# Minibinder variants against LolD

A lone tryptophan stood out at the binding site, on a target helix that follows a loop bearing histidine, proline and phenylalanine. The target was bacterial LolD, the ATP-binding protein of the lipoprotein-releasing system, and the binder was a helical minibinder of 70 residues.

Target sequence: MSRGLSVFTRDLIKNYPMGTGEVAVLKGISLEIRPGKLVALTGESGAGKSTLLHILGTVDRSSGGTVRIGDQNLEEQPERIRASFRNRFIGFIFQFHHLLPEFTALENVLVPSWIQGGPENRLLERGKYLLDRMGLGHRLQHRPSELSGGEQQRVAIARALLQEPGLVLADEPTGNLDTHTSLEVFSLLKEMNKEEGMTVVLATHNAHLAGLADRIIHLKDGLLGESSTGTEEPAPMEERKNGGMGN

Starting design: SILESLFKLLGAVPKEDRKEVKKAIKRAMKEQGRNSEEGNRKIKEEVKEFVRQYQKEHGKDFGIDLDEIL

Co-folded model of the target and the binder:
């Protein structure tokens, strides 16, 4: 039924070396996302959105705090185990999709099955199904140069969904697209989220797209907007910040 | 990531040679894919070996550092 993986962090920090010191990019992120939700992660450039996604996706390690994806704490595990989990359960959608030139749309969608393995006939049919759901059923054999930017991004979404991930992480997935096309691509991702039940965390600076998510998490300067202890549903920040709105 | 590396490689290969390099990439993925970091490394090494041999056999120099790009 639901394949969605929960996301949990507590006091998550990330520092990077810079010169002779360090730069703190994440400064104590505590959040919880219920399985199957599509959550928008908002904030200005440099707020830490991509860094947070990379840690949640096991591409990078935190500098401290707790991270659990589903029931798994992968921060202390060897890279082999982290890579295996990432390949099986996590889909990525990037602003720059890197569709392979000379490969057809269908071939690009199937690349994960060639790298990771799996039942070839079922994944072939799923690849065709996903492209049809993306409105590309008539373009299976087209190459990226024959597709619009919006169509290319929809191929990248299908690719990310091929292995039936429990968590999809999207970093500005429509950032190179005009407003109308961005809405179309986002809506297809939301439809797939509803139909297949994976959890989606989508970083965007687009307030209109963020408003269509199940929940918005705002990130500012490495912290959750106006809360230092995020929950699966953040309390109204103005009330906490004002210290007695309930009067 | 392996996709970013392969994307860069194909972009650097002359258009006339991309079909043969694509075939090698696809074959390597299918033969070496085992959902592992070792599999990804083997894919890269097989593709590098093919491109080196292809350049030699056809008297070509793509002007790329295969160890850097892959």
């Amino acid at each position: 039924m639901s394949r969605g993986l929960s996301v949990f962090t507590r006091d998550l920090i990330k520092n990077y070396p810079m010169g002779t010191g360090e730069v703190a990019v994440l400064k104590g992120i505590s959040l919880e996302i219920r399985p199957g939700k599509l959550v928008a992660l908002t904030g200005e450039s440099g707020a830490g959105k991509s860094t947070l996604l990379h840690i949640l996706g096991t591409v990078d390690r935190s500098s401290g705090g707790t991270v659990r994806i589903g029931d798994q704490n992968l921060e202390e595990q060897p890279e082999r185990i982290r890579a295996s989990f990432r390949n099986r359960f996590i889909g990525f959608i990037f602003q720059f999709h890197h569709l392979l030139p000379e490969f057809t749309a269908l071939e690009n969608v199937l690349v994960p099955s060639w790298i990771q393995g799996g039942p070839e006939n079922r994944l072939l049919e799923r690849g065709k199904y996903l492209l049809d759901r993306m409105g590309l059923g008539h373009r299976l054999q087209h190459r990226p140069s024959e597709l619009s930017g919006g169509e290319q991004q929809r191929v990248a979404i299908a690719r990310a969904l091929l292995q039936e991930p429990g968590l999809v992480l999207a970093d500005e997935p429509t950032g190179n697209l005009d407003t109308h096309t961005s809405l179309e691509v986002f809506s297809l991702l939301k439809e797939m989220n509803k139909e297949e039940g994976m959890t989606v965390v989508l970083a965007t600076h687009n307030a209109h797209l963020a408003g269509l998510a199940d929940r918005i998490i705002h990130l500012k300067d490495g912290l959750l907007g106006e809360s230092s202890t995020g929950t699966e549903e953040p309390a109204p920040m103005e009330e906490r910040k004002n210290g007695g709105m309930g009067n | 990531s392996i996709l970013e590396s392969l994307f860069k490689l194909l972009g650097a290969v002359p258009k006339e040679d991309r079909k043969e390099v694509k075939k090698a990439i696809k074959r390597a993925m299918k033969e070496q894919g085992r959902n592992s970091e070792e599999g990804n490394r083997k894919i890269k090494e097989e593709v590098k070996e093919f491109v080196r041999q292809y350049q030699k056999e056809h008297g070509k120099d793509f002007g790329i550092d295969l160890d850097e790009i892959l």

Nothing here was measured: every structure and every effect on binding was a computed estimate, plausible but untested.

In the starting model, binder helix 1 lay along the target loop from His98 to Phe103. Helix 2 ran from target Glu102 past Glu107 to Trp114 and Ile115, and the binder loop after it met target Asn87, Ile115 and Gln116. Each step edited the current lead, the best design so far, and was compared with it.

## Helix 1 and the target loop

Step 1 was Gly11Tyr, and the variant's predicted affinity increased. Binder Gly11 had made no lasting contact, whereas the tyrosine rested against target Pro101, probably adding buried surface where glycine had no side chain to offer. The edit was carried forward.

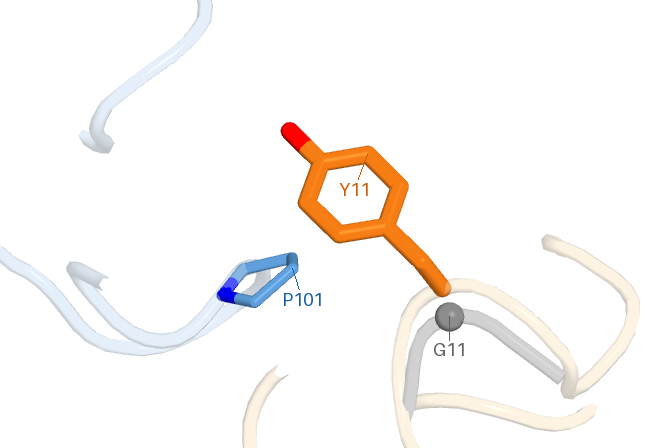
Gly11Tyr beside target Pro101, with the old residue in gray, the new side chain in orange and target residues in blue. Here and below, any dashes link polar atoms that lie close in one sampled model; the text goes by what most predictions agree on, which may be fewer bonds.

Once Ile2Leu/Phe7Glu was in the sequence, in step 2, computed affinity was higher. Binder position 2 only grazed target Ile115 either way. Phe7 had lain against target His98, Leu99 and Pro101; Glu7 touched only His98 but hydrogen-bonded to it. Elsewhere, binder Arg34 lost its backbone bond to target Ile115. The new polar contact may have helped, though neither edit was tested alone. Both were kept.

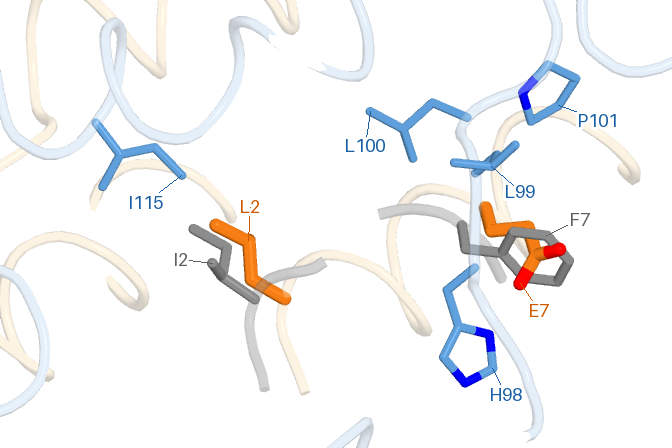
Ile2Leu/Phe7Glu with target His98, Leu99, Leu100, Pro101 and Ile115.

## Helix 2 across Phe103 and Glu107

With Lys22Arg in place, in step 3, the binder was expected to bind far worse. Binder Lys22 had lain along target Glu102 and Phe103, hydrogen-bonded to the Glu102 backbone and formed a salt bridge with Glu107. Arginine touched Pro101 and Glu102 without either polar interaction, and binder Leu3 left target Arg159. Positive charge alone seemed insufficient; the broad guanidinium may not fit where lysine's compact amine did.

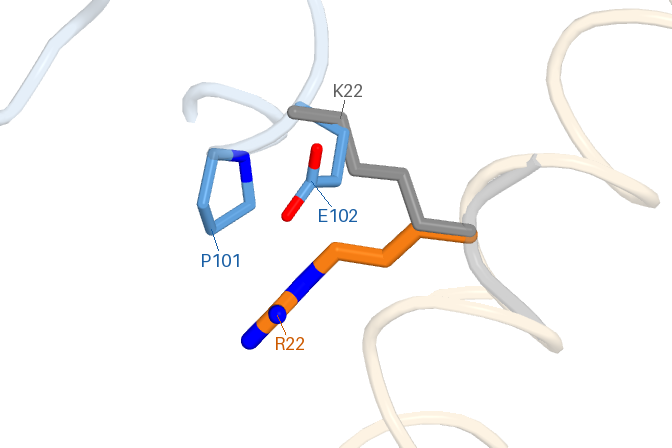
Lys22Arg near target Pro101 and Glu102, with the old binder laid onto the new pose.

In step 4, the modelled effect of Lys26Trp/Ile43Trp on binding was strongly unfavorable. Trp26 met target Phe103, Glu107 and Trp114 but gave up the lysine's salt bridge to Glu107. Position 43, in binder helix 3, had no stable target contact before or after. The lost charge pair or added bulk within the binder could have been responsible, and extra packing by binder Leu2 and Leu6 did not compensate.

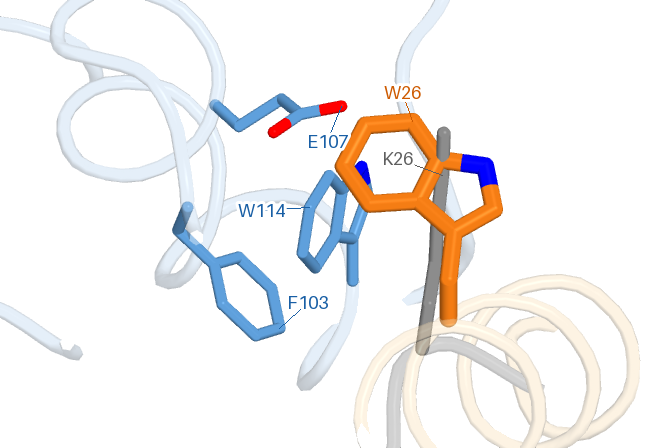
Lys26Trp with target Phe103, Glu107 and Trp114.

Introduced into the current lead in step 5, Ile25Phe/Gly33Val produced a large predicted loss in binding. Binder Ile25 had sat against target Phe103, and Gly33, in the binder loop, had just brushed Ile115. The variant could not be placed reliably on the target, so its contacts offered no explanation, and neither edit could be singled out.

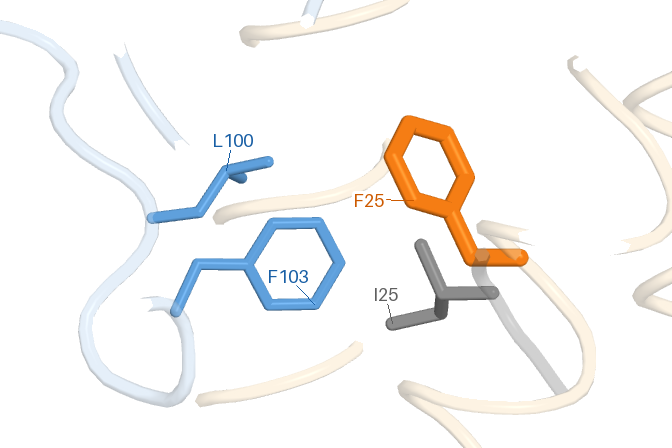
Ile25Phe with target Leu100 and Phe103.

## Helix 1 near His98 and Arg159

When Leu3His went into the binder in step 6, predicted affinity fell sharply. Leucine had touched target Leu100 and Arg159, while histidine kept only Leu100. Binder Glu4 also lost target His98, although Asn35 gained a backbone bond to target Ile115. An aliphatic side chain apparently suited this spot better than a polar ring.

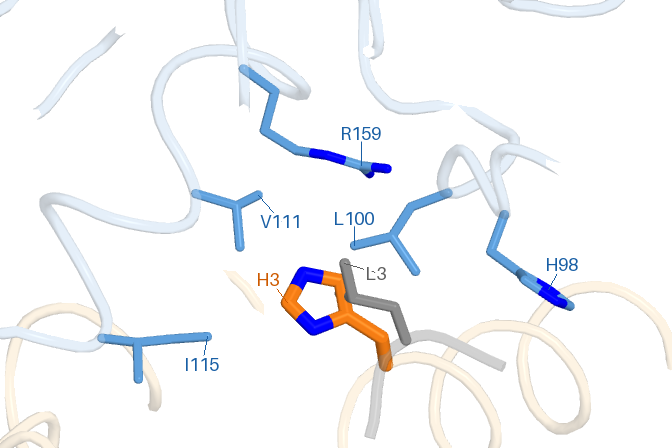
Leu3His among target His98, Leu100, Val111, Ile115 and Arg159.

Step 7 was Glu7Leu, and the variant's computed affinity decreased greatly. Leucine still touched target His98 but could not hydrogen-bond to it, and binder Leu3 lost target Arg159. This single edit supported the idea that the glutamate's hydrogen bond mattered.

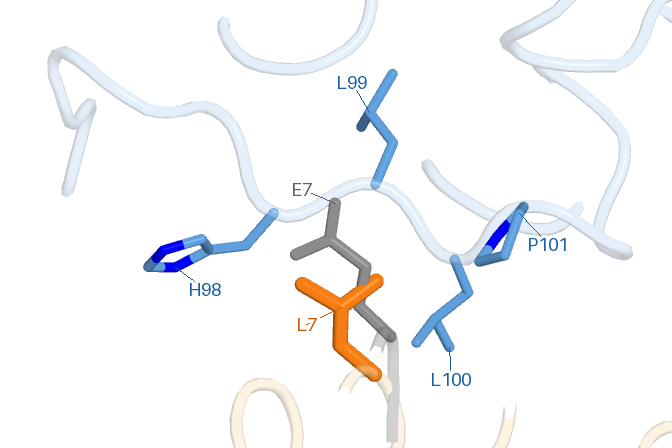
Glu7Leu with target His98, Leu99, Leu100 and Pro101.

## The binder loop at Asn87 and Ile115

Once Asn35Gly was in the sequence, in step 8, predicted affinity was higher. Binder Asn35 had leaned on target Asn87 and Gln116. Glycine instead used its backbone to hydrogen-bond to Asn87 and to the main chain of Ile115, and binder Arg34 regained its own backbone bond to Ile115. Glycine's small size and flexibility probably let the loop settle against the target. The edit joined the current lead.

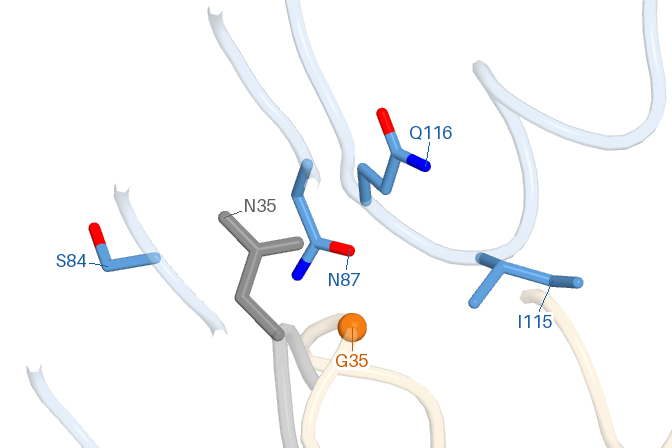
Asn35Gly with target Ser84, Asn87, Ile115 and Gln116.

With Arg34Phe in place, in step 9, modelled binding was much weaker. The ring reached target Val111, but the backbone bonds from binder positions 34 and 35 to target Ile115 disappeared, as did the bond to Asn87. Binder Met29 also came away from Ile115, and Gly35 bonded to target Arg86 instead. The new hydrophobic contact seemed to come at the cost of shifting the loop.

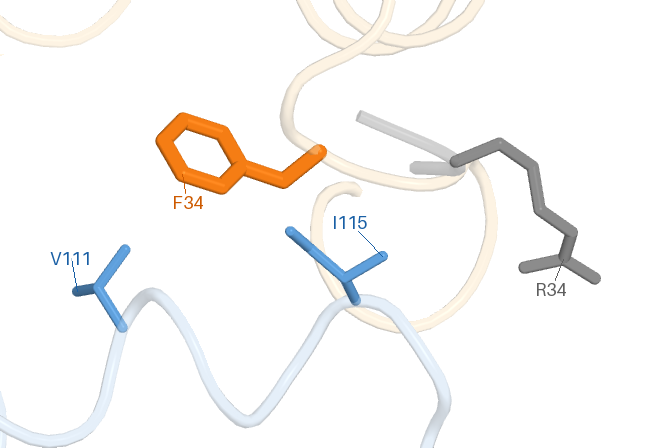
Arg34Phe near target Val111 and Ile115, with the old binder laid onto the new pose.

## Both helices along His98 to Glu107

In step 10, the predicted effect of Glu4Asp on binding was unfavorable. Glu4, in binder helix 1, had rested on target His98, which aspartate scarcely reached. With the charge unchanged, the shorter side chain was the likely cause.

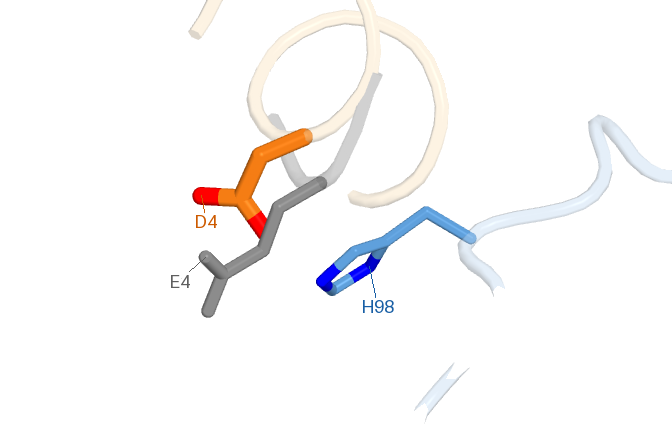
Glu4Asp beside target His98.

Introduced in step 11, Leu10Tyr produced a large loss in computed binding. Leu10, also in helix 1, had covered target Pro101 and Phe103; tyrosine met Pro101 and Glu102 instead. Binder Lys26 lost its salt bridge to target Glu107, although Arg34 gained a backbone bond to target Asn87. The larger, more polar ring may have disturbed the seating of both helices.

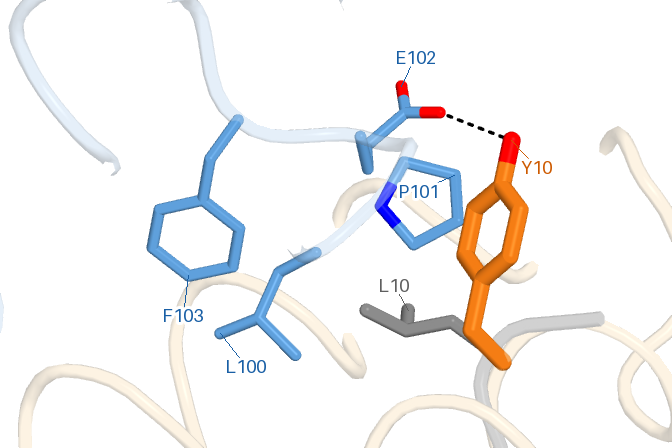
Leu10Tyr with target Leu100, Pro101, Glu102 and Phe103.

When Lys22Tyr/Glu37Arg went into the binder in step 12, predicted affinity fell steeply, and no dependable binding arrangement emerged. Glu37, in binder helix 3, had sat near the like charge of target Glu79, so arginine might have eased a repulsion. Tyrosine, however, could not supply the Lys22 salt bridge. Step 3 made position 22 the likelier cause, but these edits were not separated.

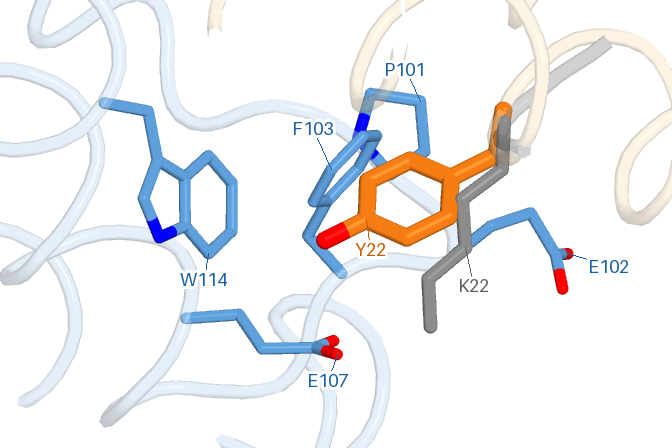
Lys22Tyr laid onto the earlier design's pose, with target Pro101, Glu102, Phe103, Glu107 and Trp114.

Step 13 was Tyr11Lys, and the variant's predicted affinity was roughly maintained. Lysine lay against target Pro101 as tyrosine had, and binder Lys26 picked up contact with target Phe103. Position 11 seemed to need reach more than an aromatic ring. The current lead kept Tyr11.

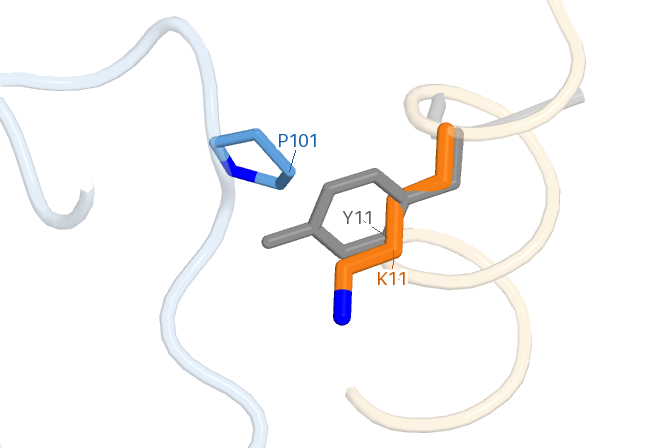
Tyr11Lys beside target Pro101.

Once Glu4Arg was in the sequence, in step 14, computed affinity was about unchanged. Arginine preserved the contact with target His98 despite the reversed charge. Together with the aspartate result, this suggested that length counted for more than charge here. Glu4 stayed.

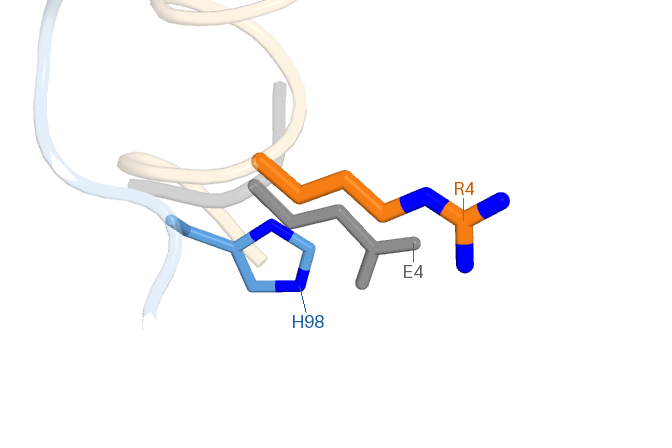
Glu4Arg beside target His98.

With Glu7Ile/Lys26Leu in place, in step 15, the binder was predicted to bind worse. Ile7 spread over target His98, Leu99 and Leu100 without the hydrogen bond, and Leu26 kept target Trp114 without the salt bridge to Glu107. Binder Met29 gained contact with target Phe103. Added nonpolar contact apparently did not repay the polar losses, though each edit's share was unknown.

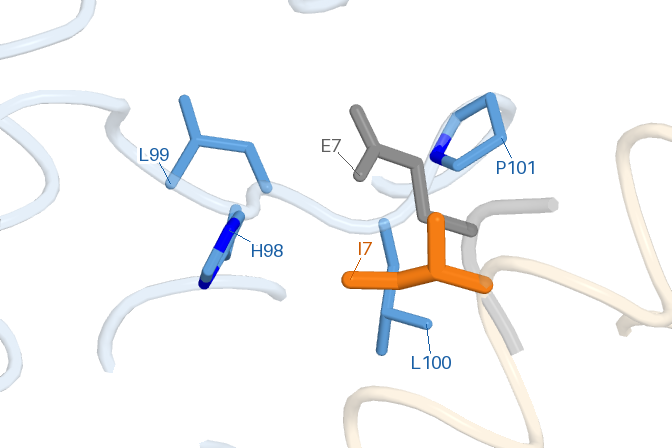
Glu7Ile with target His98, Leu99, Leu100 and Pro101.

In step 16, the computed effect of Lys22His on binding was strongly unfavorable, and the binder's position on the target became uncertain. Histidine is shorter than lysine and mostly neutral, so it probably could not engage both the Glu102 backbone and the Glu107 carboxylate of the target.

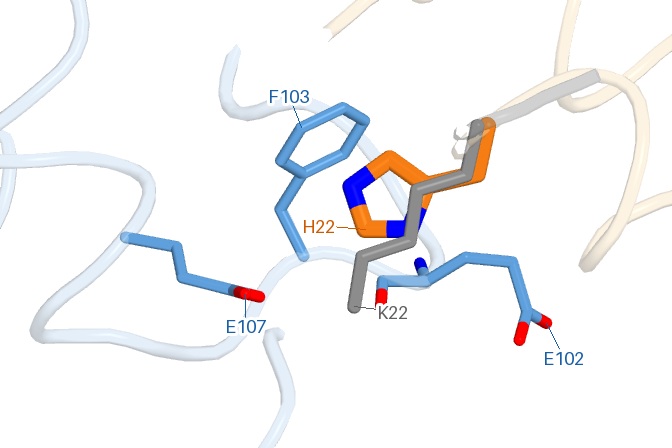
Lys22His laid onto the earlier design's pose, with target Glu102, Phe103 and Glu107.

## The surfaces around Ile115 and Pro101

Introduced in step 17, Gly35Leu produced a large predicted loss in binding. Leucine pressed against target Asn87 and Ile115, but the glycine's backbone bonds to them were gone. As with asparagine, a side chain here seemed to hinder the binder loop's close approach.

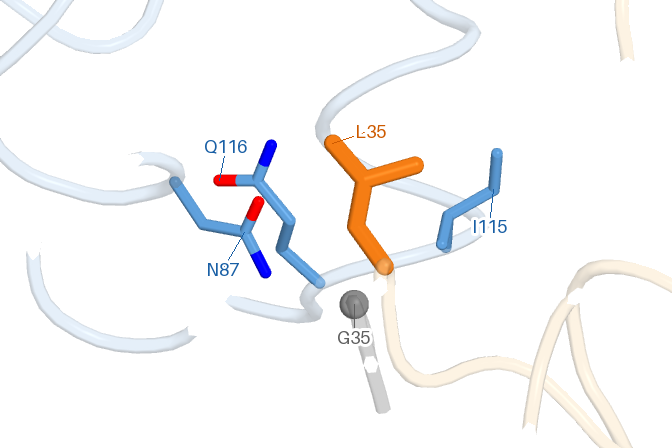
Gly35Leu with target Asn87, Ile115 and Gln116.

When Leu10Gly went into the binder in step 18, modelled affinity fell sharply, and the variant had no trustworthy placement. Glycine removed the side chain that had covered target Pro101 and Phe103, and may also have destabilized helix 1. With tyrosine faring poorly too, the position seemed to favor a medium-sized hydrophobic residue.

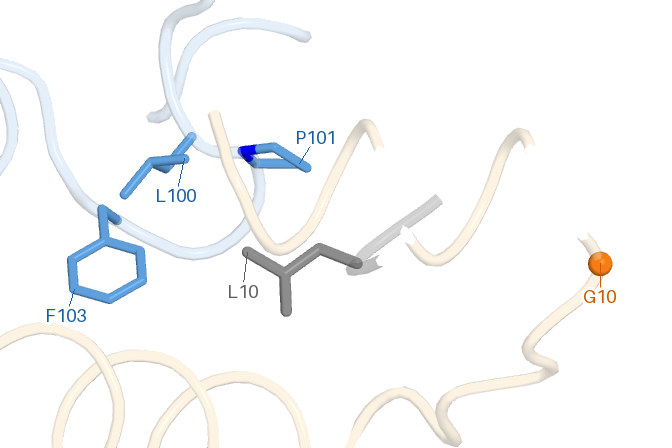
Leu10Gly laid onto the earlier design's pose, with target Leu100, Pro101 and Phe103.

## The whole interface

The best design overall was the lead from step 8, carrying Ile2Leu/Phe7Glu/Gly11Tyr/Asn35Gly. It was predicted to bind far better than the start, and its interface was modelled with confidence.

Final design: SLLESLEKLLYAVPKEDRKEVKKAIKRAMKEQGRGSEEGNRKIKEEVKEFVRQYQKEHGKDFGIDLDEIL

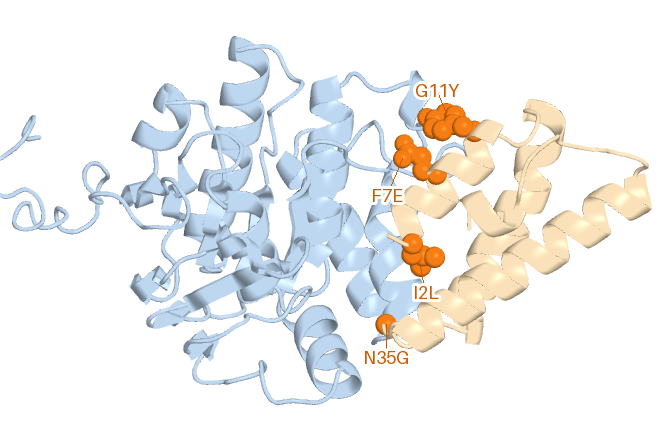
The final complex, with the target in pale blue, the binder in pale orange and the side chains that differ from the start as orange spheres.

On binder helix 1, the predictions favored leucine at position 3 against target Arg159, and at position 10 against Pro101 and Phe103. They favored a hydrogen-bonding glutamate at position 7 for target His98. Positions 4 and 11 tolerated changes of charge, apparently provided the side chain reached His98 and Pro101, respectively.

On helix 2, they favored lysine specifically at position 22, joining the target's Glu102 backbone and Glu107. Binder Lys26 and Ile25 also looked worth keeping, though only paired edits tested them, while Met29 and Lys30 lay against target Trp114 and were never varied. In the binder loop, the preference was for Arg34 and Gly35, with backbones free to bond to target Ile115.

The predictions argued against shortening position 4, placing the tested rings at positions 3, 10, 22 or 34, removing the side chain at 10 or adding one at 35. Above all, they disfavored trading well-placed hydrogen bonds and salt bridges for more hydrophobic contact.